Mutating a minibinder against the thiol-disulfide oxidoreductase ResA

The target, ResA from Sulfurospirillum: MKFWFALFIASSMLFFNGCSSDKKKTEAKSEKVQEEVKNEKIILQDVSGKEIVVTPLEKGFSFSGYENKVVLVNFFATWCPPCKAEIPHLNNLQEKYKDNFVIISVLLEENKSNEEISNFMKYNNIHYIITNGIENFKLAQRVGGVKNIPLMFLYDKEGKYSTHYVGAIPEEMIDADIKKVL

The starting binder, 92 residues long: QINWDRFLRLFFRVLPQFFVSPEAQDEEEYYRNQQQVPEEQYDQRRDRYEDYFRENFSEEGLQQFFRELERSEGRLSFEQLTRLFRRYRRRQ

Predicted complex (target, then binder):
């Protein structure tokens, strides 16, 4: 009786009220913090130090200097074999669409200098934008986290999310999606 | 008539070979590990891929693409997959 009654009191009164109250307060605070993070601008830098201000929209992003263009965001790493296999396909897409389309490749490595990345671009004949720095990881978090690379997101000319690609994808499939949003 | 469920399941067997976890941080780890495409990602994207193939392949070209996927048993390099697209899709 004494033992069972003590467990019942601790279980019913403190856990339910405390858990419910703390849970509600934590959820409300977490929602407010997430909302502020969702609205935070992200300042990407290409290897020359040029800034690209990424402004969150309701269902996408605006990329400063590339308004009214179709944007492909490509999360990658220099050691990633499927990311490297995608490079010629991305080059072909960038050349095909020129001023109507921009590729912004977002490097997910912490220990690369801009010089190392510029050398990687030269060696691999890369003709599209690569960004470097800690802000890249903020964008990765903002799209919901990057669990697999390459991971690519396509945005239309209004910055609205169109589709995404998990893993390397032949340029022909990406090309068909670009055409739909030109 | 193409069996779209079989076609897309076989096609999605090829795709998982072409990504890696960023936590690997190493080319050799990529070759040691394989990742499965979660079934939810496959189901969520099925209609989009079906629409792509309907729009960009004739029925004959798609049947030949499907036969090549079956012959390979879903074991293609990215270069091999790319050649199938270029060989069998409608000309632009």
């Amino acid at each position: 009786m004494k033992f069972w009654f003590a467990l019942f009191i601790a279980s019913s009164m403190l856990f339910f009220n405390g858990c419910s109250s703390d849970k509600k307060k934590t959820e409300a605070k977490s929602e407010k913090v997430q909302e502020e993070v969702k609205n935070e601008k992200i300042i990407l830098q290409d290897v020359s130090g040029k800034e690209i201000v990424v402004t969150p929209l309701e269902k996408g992003f605006s990329f400063s200097g590339y308004e009214n263009k179709v944007v492909l965001v490509n999360f990658f790493a220099t050691w990633c074999p499927p990311c490297k296999a995608e490079i010629p396909h991305l080059n072909n897409l960038q050349e095909k669409y020129k001023d109507n389309f921009v590729i912004i490749s977002v490097l997910l490595e912490e220990n690369k200098s801009n010089e190392e990345i510029s050398n990687f671009m030269k060696y691999n004949n890369i003709h599209y934008i690569i960004t470097n720095g800690i802000e890249n990881f903020k964008l990765a978090q903002r799209v919901g986290g990057v669990k697999n690379i390459p991971l690519m997101f396509l945005y239309d000319k209004e910055g609205k999310y169109s589709t995404h690609y998990v893993g390397a994808i032949p340029e022909e499939m990406i090309d068909a999606d670009i055409k739909k949003v030109l | 008539q193409i069996n779209w469920d079989r076609f897309l399941r076989l096609f999605f067997r090829v795709l998982p070979q072409f990504f890696v976890s960023p936590e690997a941080q190493d080319e050799e780890e990529y070759y040691r590990n394989q990742q499965q495409v979660p079934e939810e990602q496959y189901d969520q994207r099925r209609d989009r891929y079906e629409d792509y193939f309907r729009e960009n392949f004739s029925e004959e070209g798609l049947q030949q693409f499907f036969r090549e996927l079956e012959r390979s048993e879903g074991r293609l390099s990215f270069e091999q997959l790319t050649r199938l697209f270029r060989r069998y899709r409608r000309r632009q």

The site centred on a largely nonpolar stretch of the target, Val166 to Pro170, and the helix after it, which carries Glu171, Glu172 and Met173. The binder's fifth helix lay across this stretch and the target's His89, while its third helix reached from the target's Thr163 to Met173. A long binder loop ran past the target's Ala168, Ile149 and Trp79. All structures and outcomes here were computed, with each mutation judged from a modelled complex and nothing measured.

The first mutant was Q25D/Y30F. The binder's Gln25, in the long loop, only grazed the target's Trp79, and its Tyr30, in the second helix, rested on the target's Pro81 and Pro82. Should both mutations be made, the prediction ran, recognition of the target would deteriorate. Neither new residue held a steady contact. Losing the ring's packing against the prolines may have mattered, but the new charge at position 25 could also have been responsible. The starting design remained the running best.

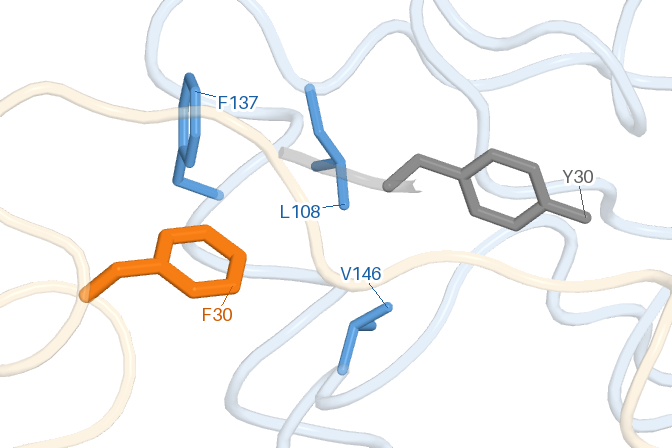
Y30F with the old binder laid onto the new pose, showing the old side chain in gray, the new one in orange and the target's Leu108, Phe137 and Val146 in blue. Only one of the repeated predictions is pictured each time, with dashes for its possible hydrogen bonds; the description keeps to bonds found in a majority of the models.

F78Y added a hydroxyl to a ring in the binder's fifth helix that nestled among the target's Ala85, Glu86, His89, Ala168, Ile169 and Pro170. The likely effect was that binding got much weaker. The mutant could not be placed on the target with confidence and was dropped. A ring so closely surrounded probably had no room for a hydroxyl, or no partner to repay burying one.

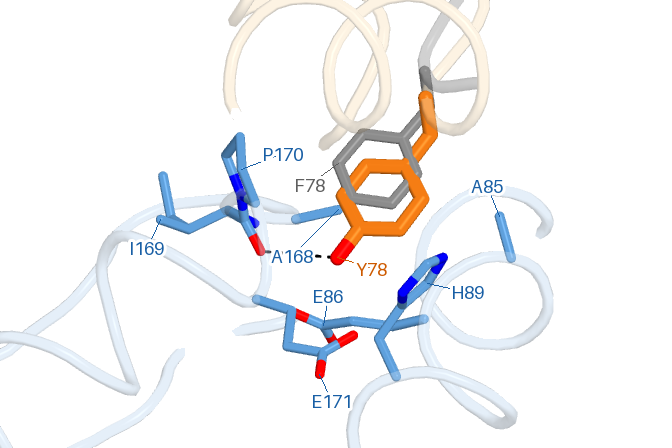
F78Y with the target's Ala85, Glu86, His89 and Ala168 to Glu171.

In S21T/R86M, the binder's loop residue Ser21 had brushed the target's Trp79, Lys147 and Asn148, while Arg86, in its fifth helix, had formed salt bridges with the target's Glu171 and Glu172. Per the model, the pair probably lowered affinity sharply. No reliable complex emerged, and neither mutation was kept. Methionine cannot pair with carboxylates, which made R86M the natural suspect, though a branched threonine might also have disturbed the loop.

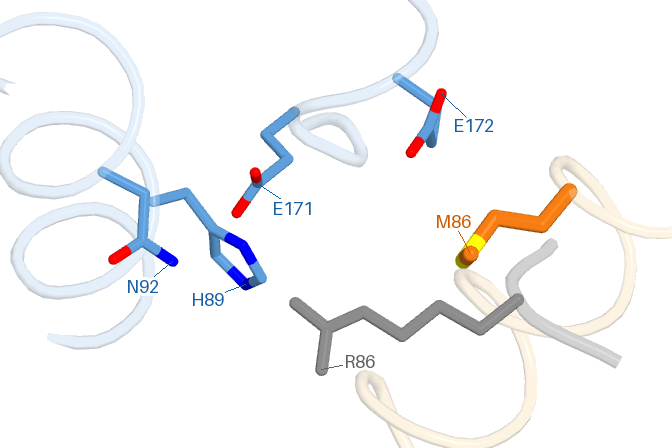
R86M with the target's His89, Asn92, Glu171 and Glu172.

F19V/Y52F altered two binder aromatics. Phe19, in the loop, lay against the target's Asn148, Val166 and Gly167, and Tyr52, in the third helix, against the target's Glu172, Met173 and Ala176. Should both be made, recognition was expected to improve greatly. The new residues kept the same partners. In addition, the binder's Val20 reached the target's Pro82, and the binder's Tyr42 hydrogen-bonded to the backbone of the target's Val166. A smaller valine may have let the loop settle, and phenylalanine may have suited the methionine and alanine better than tyrosine did, but the two effects could not be separated. This mutant became the running best.

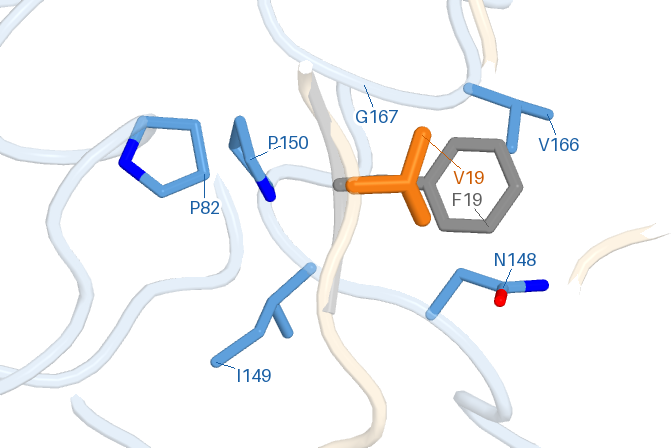
F19V with the target's Pro82, Asn148, Ile149, Pro150, Val166 and Gly167.

R48A shortened a residue in the binder's third helix that, in the running best, leaned on the target's Met173 and formed a salt bridge with its Asp177. The likely effect was that binding got neither stronger nor weaker. Ala48 came only faintly into contact with the target's Lys180, and the pose shifted. The binder's Pro16 replaced its Phe18 as backbone partner of the target's Ala168, and the binder's Gln17 hydrogen-bonded to the target's Asn148. The salt bridge seemed dispensable, or the new loop contacts made up for it. The running best kept its arginine.

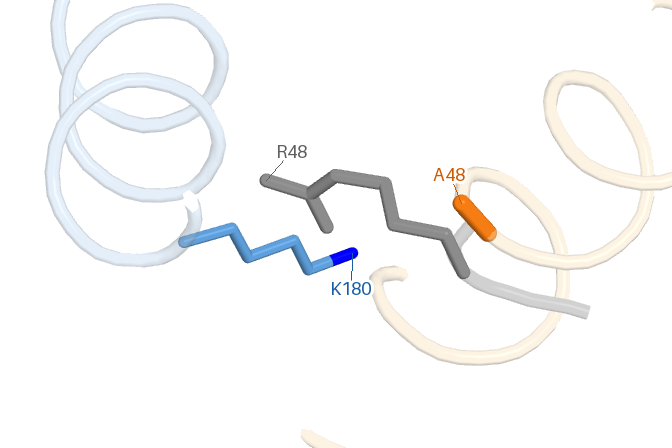
R48A with the old binder laid onto the new pose, beside the target's Lys180.

F85N/R86K changed neighbours in the binder's fifth helix. Phe85 had covered the target's Pro170, Glu172 and Met173, and Arg86 had paired with the target's Glu171 and Glu172. Per the model, these mutations probably cut affinity severely. The mutant had no trustworthy placement and was set aside. Asparagine is too small and polar to replace a ring over proline and methionine, a plausible cause. Lysine kept the charge, but whether it could stand in for arginine remained unknown.

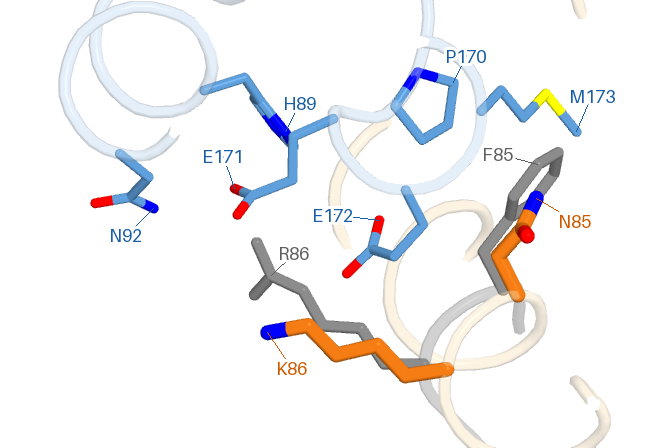
F85N/R86K with the target's His89, Asn92 and Pro170 to Met173.

F11Y/D26Y introduced two tyrosines. The binder's Phe11, in the first helix, had touched the target's Met173, and its loop residue Asp26 had skimmed the target's Trp79. Should both be made, recognition was predicted to deteriorate. Tyr11 still met the methionine, Tyr26 found no lasting partner, and the pose shifted, with the binder's Pro16 again taking over from Phe18 at the target's Ala168. A hydroxyl near the methionine may have been unwelcome, but the contacts did not single out either mutation. Neither was carried forward.

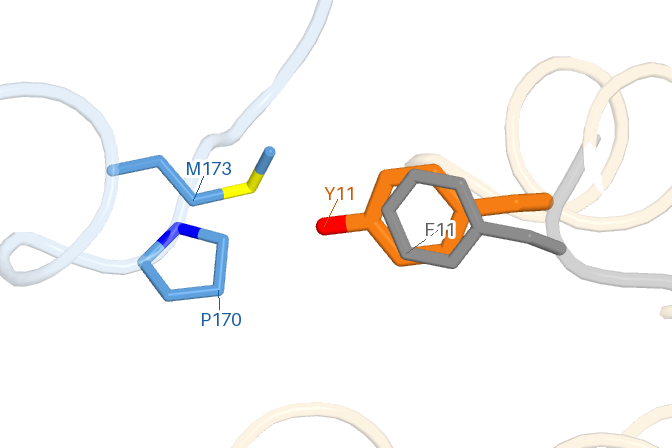
F11Y with the target's Pro170 and Met173.

D26N/F85P replaced the binder's Asp26, at the fringe of the target's Trp79, and its Phe85, which sat over the target's Pro170, Glu172 and Met173. The likely effect was that binding got far weaker. The model found no convincing way to dock the mutant, so the running best stood. Proline both removed the ring and probably distorted the fifth helix. It looked a likelier cause than the mild change at position 26, although it was not tested alone.

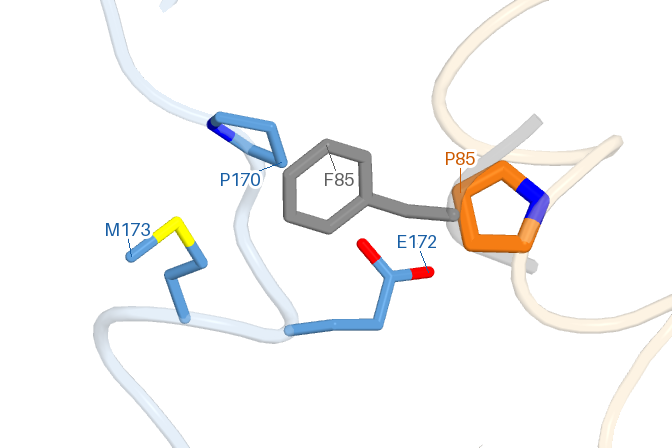
F85P with the target's Pro170, Glu172 and Met173.

R45K exchanged one positive side chain for another in the binder's third helix. Arg45 had hydrogen-bonded to the target's Thr163 and to the backbone of its His164, and had also packed against that histidine. Per the model, the mutation probably lowered affinity a great deal. Lys45 held no steady contact. The binder also lost its Tyr42 hydrogen bond and the salt bridges from its Glu55 and Arg86 to the target's Lys180 and Glu172, respectively. Charge alone was apparently insufficient, since arginine's flat guanidinium group can span neighbouring acceptors on a strand in a way lysine cannot. Arg45 stayed.

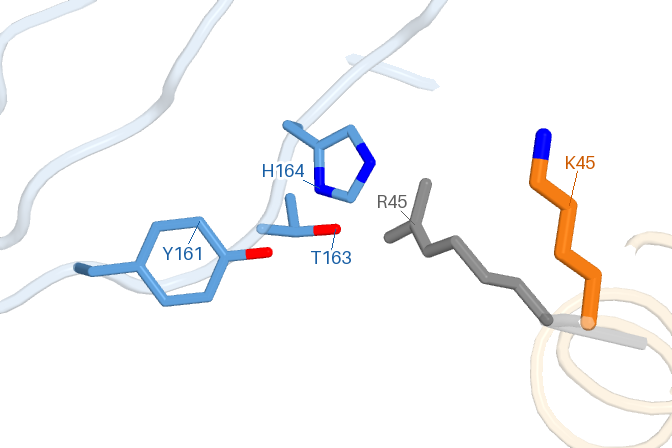
R45K with the target's Tyr161, Thr163 and His164.

F78I put a branched aliphatic side chain where the binder's Phe78 had touched the target's Ala85, His89, Ala168, Ile169 and Pro170. Should it be made, recognition was expected to deteriorate badly. Ile78 kept the nonpolar partners but no longer reached the histidine. The binder's Phe18 gained contact with the target's Pro82, while the binder's Tyr42 and Arg45 lost their hydrogen bonds. Together with F78Y, this suggested a pocket fitted to the size and flat shape of phenylalanine, which was retained.

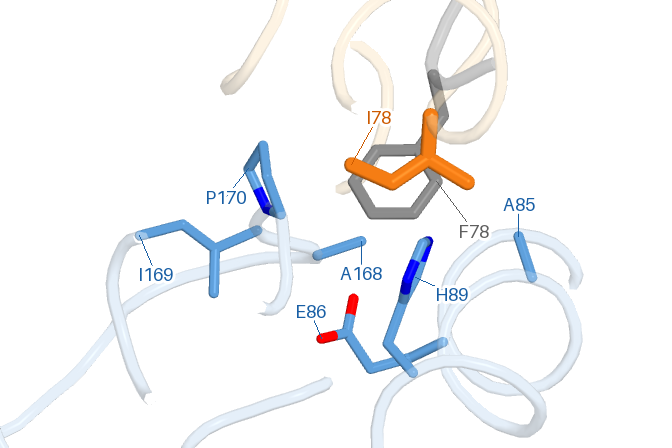
F78I with the target's Ala85, Glu86, His89, Ala168, Ile169 and Pro170.

A24Q enlarged a binder loop residue that had rested on the target's Trp79. The likely effect was that binding got weaker. Gln24 had no stable partner and the pose shifted, bringing the binder's Pro16 to the target's Pro82 and Ala168 while the binder's Phe18 and Val19 gave up contacts. A methyl group may have fitted beside the tryptophan where a long polar side chain did not. The mutation was discarded.

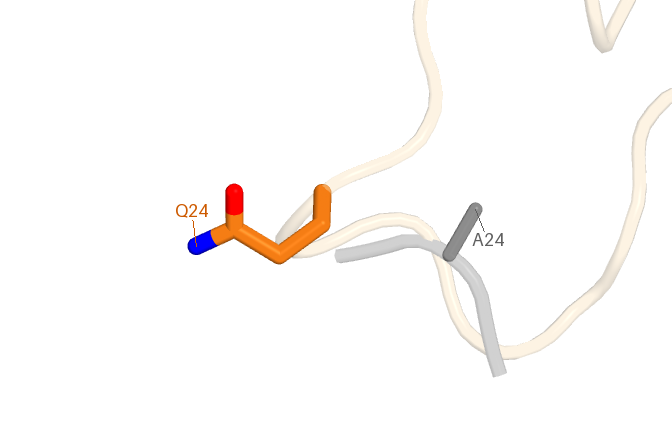
A24Q with the old binder laid onto the new pose and no target residue near enough to draw.

R48V returned to the binder arginine that lay on the target's Met173 and paired with its Asp177. Per the model, valine here probably reduced affinity steeply. Val48 made no steady contact, and the binder's Val20 left the target's Pro82. Because alanine had been tolerated, the missing salt bridge was an incomplete explanation. Valine's branching suits a helix poorly and may have unsettled this one, and the loop contacts gained with alanine did not appear. The running best was unchanged.

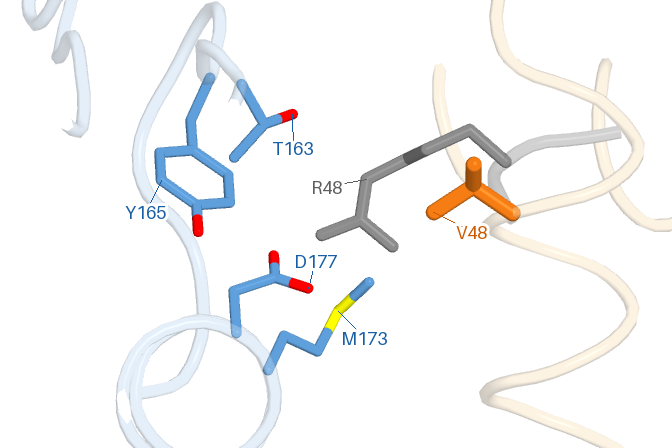
R48V with the target's Thr163, Tyr165, Met173 and Asp177.

L81E placed a charge in the binder's fifth helix, where Leu81 had packed against the target's Pro170. Should it be made, recognition was predicted to deteriorate severely. Glu81 did not engage the target. The binder's Pro22 picked up the target's Leu108 and Val146, but the binder's Phe18 and Tyr42 lost their hydrogen bonds to the target backbone. A carboxylate was probably costly to bury between the binder's core and a nonpolar proline. The leucine was kept.

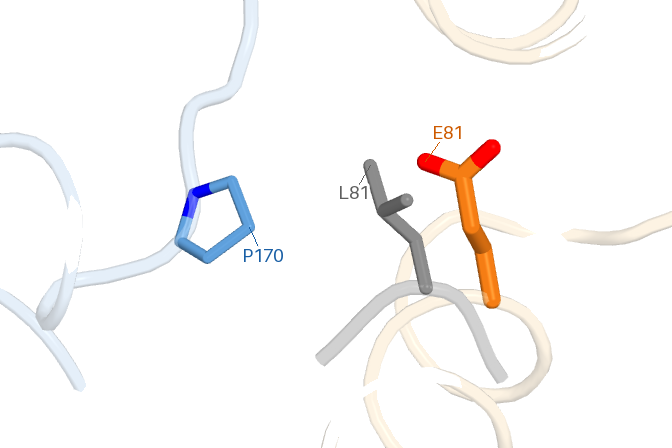
L81E with the target's Pro170.

F52R replaced the ring in the binder's third helix that lay on the target's Glu172, Met173 and Ala176. The likely effect was that binding got much weaker. Arg52 still touched the methionine, and it formed a hydrogen bond with the target's Thr163 and a salt bridge with its Asp177. However, the pose shifted, and the binder's Leu15 and Phe18 came away from the target's Ile169 and Ala168. The new polar contacts apparently could not repay the loss of the aromatic packing that both tyrosine and phenylalanine had supplied. Phe52 stayed.

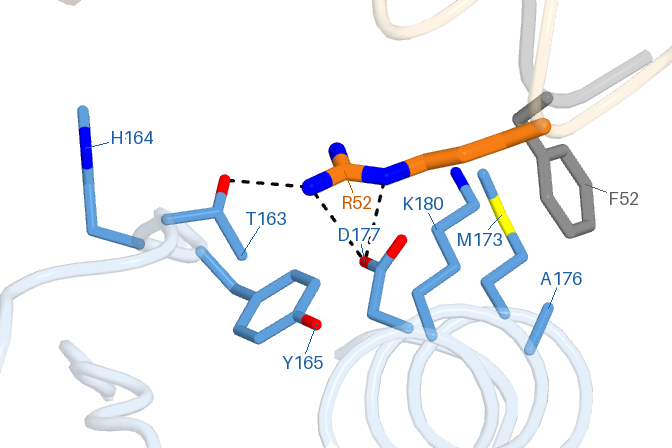
F52R with the target's Thr163, His164, Tyr165, Met173, Ala176, Asp177 and Lys180.

R89Y changed a residue just beyond the binder's fifth helix, where Arg89 had packed against the target's Glu172 without a salt bridge. Per the model, the mutation probably boosted affinity. Tyr89 lay on the same glutamate, and its ring may have offered a firmer surface than the flexible arginine. The pose also shifted. The binder's Leu15 reached the target's Gly167, its Pro16 replaced Phe18 at the target's Ala168, and its Gln17 hydrogen-bonded to the target's Asn148. Similar shifts had accompanied neutral and unfavorable predictions, so this one did not by itself explain the gain. R89Y joined F19V/Y52F in the running best.

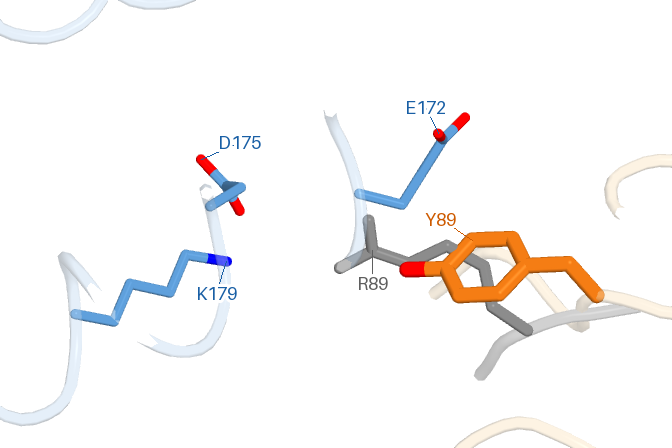
R89Y with the target's Glu172, Asp175 and Lys179.

In P22L/T82I, the binder's loop residue Pro22 had only grazed the target's Lys147, and Thr82, in its fifth helix, had touched the target's His89. Should both be made, recognition was expected to deteriorate. Leu22 packed against the target's Leu108, Val146, Lys147 and Ile149 and formed a backbone hydrogen bond with that lysine, while Ile82 added the target's Pro170. Yet the pose moved, and the binder's Leu15 and Gln17 lost their hold on the target's Gly167 and Asn148. Removing the proline may have loosened the loop, though isoleucine's part was unresolved. Neither mutation was kept.

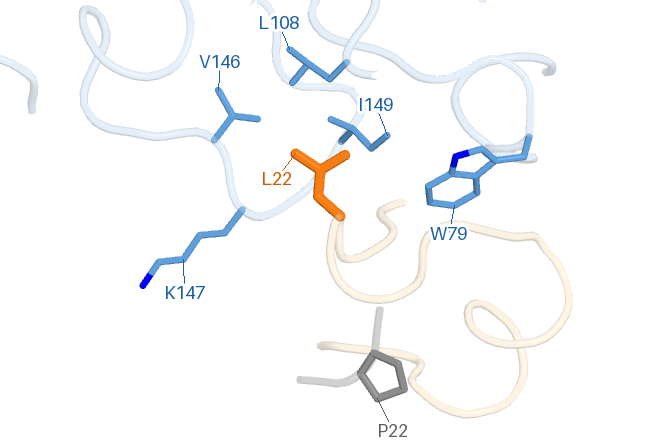
P22L with the old binder laid onto the new pose, among the target's Trp79, Leu108, Val146, Lys147 and Ile149.

The best design overall was F19V/Y52F/R89Y, which had a confidently modelled interface and was predicted to bind far better than the start.

Its sequence: QINWDRFLRLFFRVLPQFVVSPEAQDEEEYYRNQQQVPEEQYDQRRDRYEDFFRENFSEEGLQQFFRELERSEGRLSFEQLTRLFRRYYRRQ

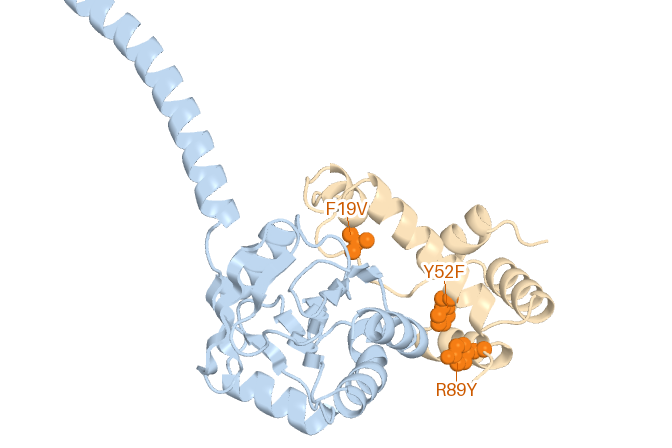
The final complex, with the target in pale blue, the binder in pale orange and the side chains that differ from the start as orange spheres.

Taken together, the predictions favored nonpolar cover for the target's Ala168 to Pro170 and Met173. On the binder, that meant phenylalanine at 78, where both tyrosine and isoleucine fared badly, leucine over glutamate at 81, and an aromatic ring at 52, with phenylalanine there and valine at 19 favored as a pair. The binder's Phe85 and Arg86 also looked worth keeping, the latter for the target's Glu171 and Glu172, though neither was mutated alone. Position 45 called for arginine to hydrogen-bond to the target's Thr163 and His164, and position 89 did better with tyrosine against the target's Glu172.

The binder's long loop adopted more than one arrangement. In the best design it made backbone hydrogen bonds to the target's Lys147, Ile149 and Ala168, and its Phe18 lay on the target's Trp79, Pro81 and Pro82. The predictions argued against glutamine at binder position 24, valine at 48, where alanine was tolerated, and charged or polar groups in place of the central hydrophobic residues. They also gave no reason to value a new contact that came at the expense of those already holding the binder in place.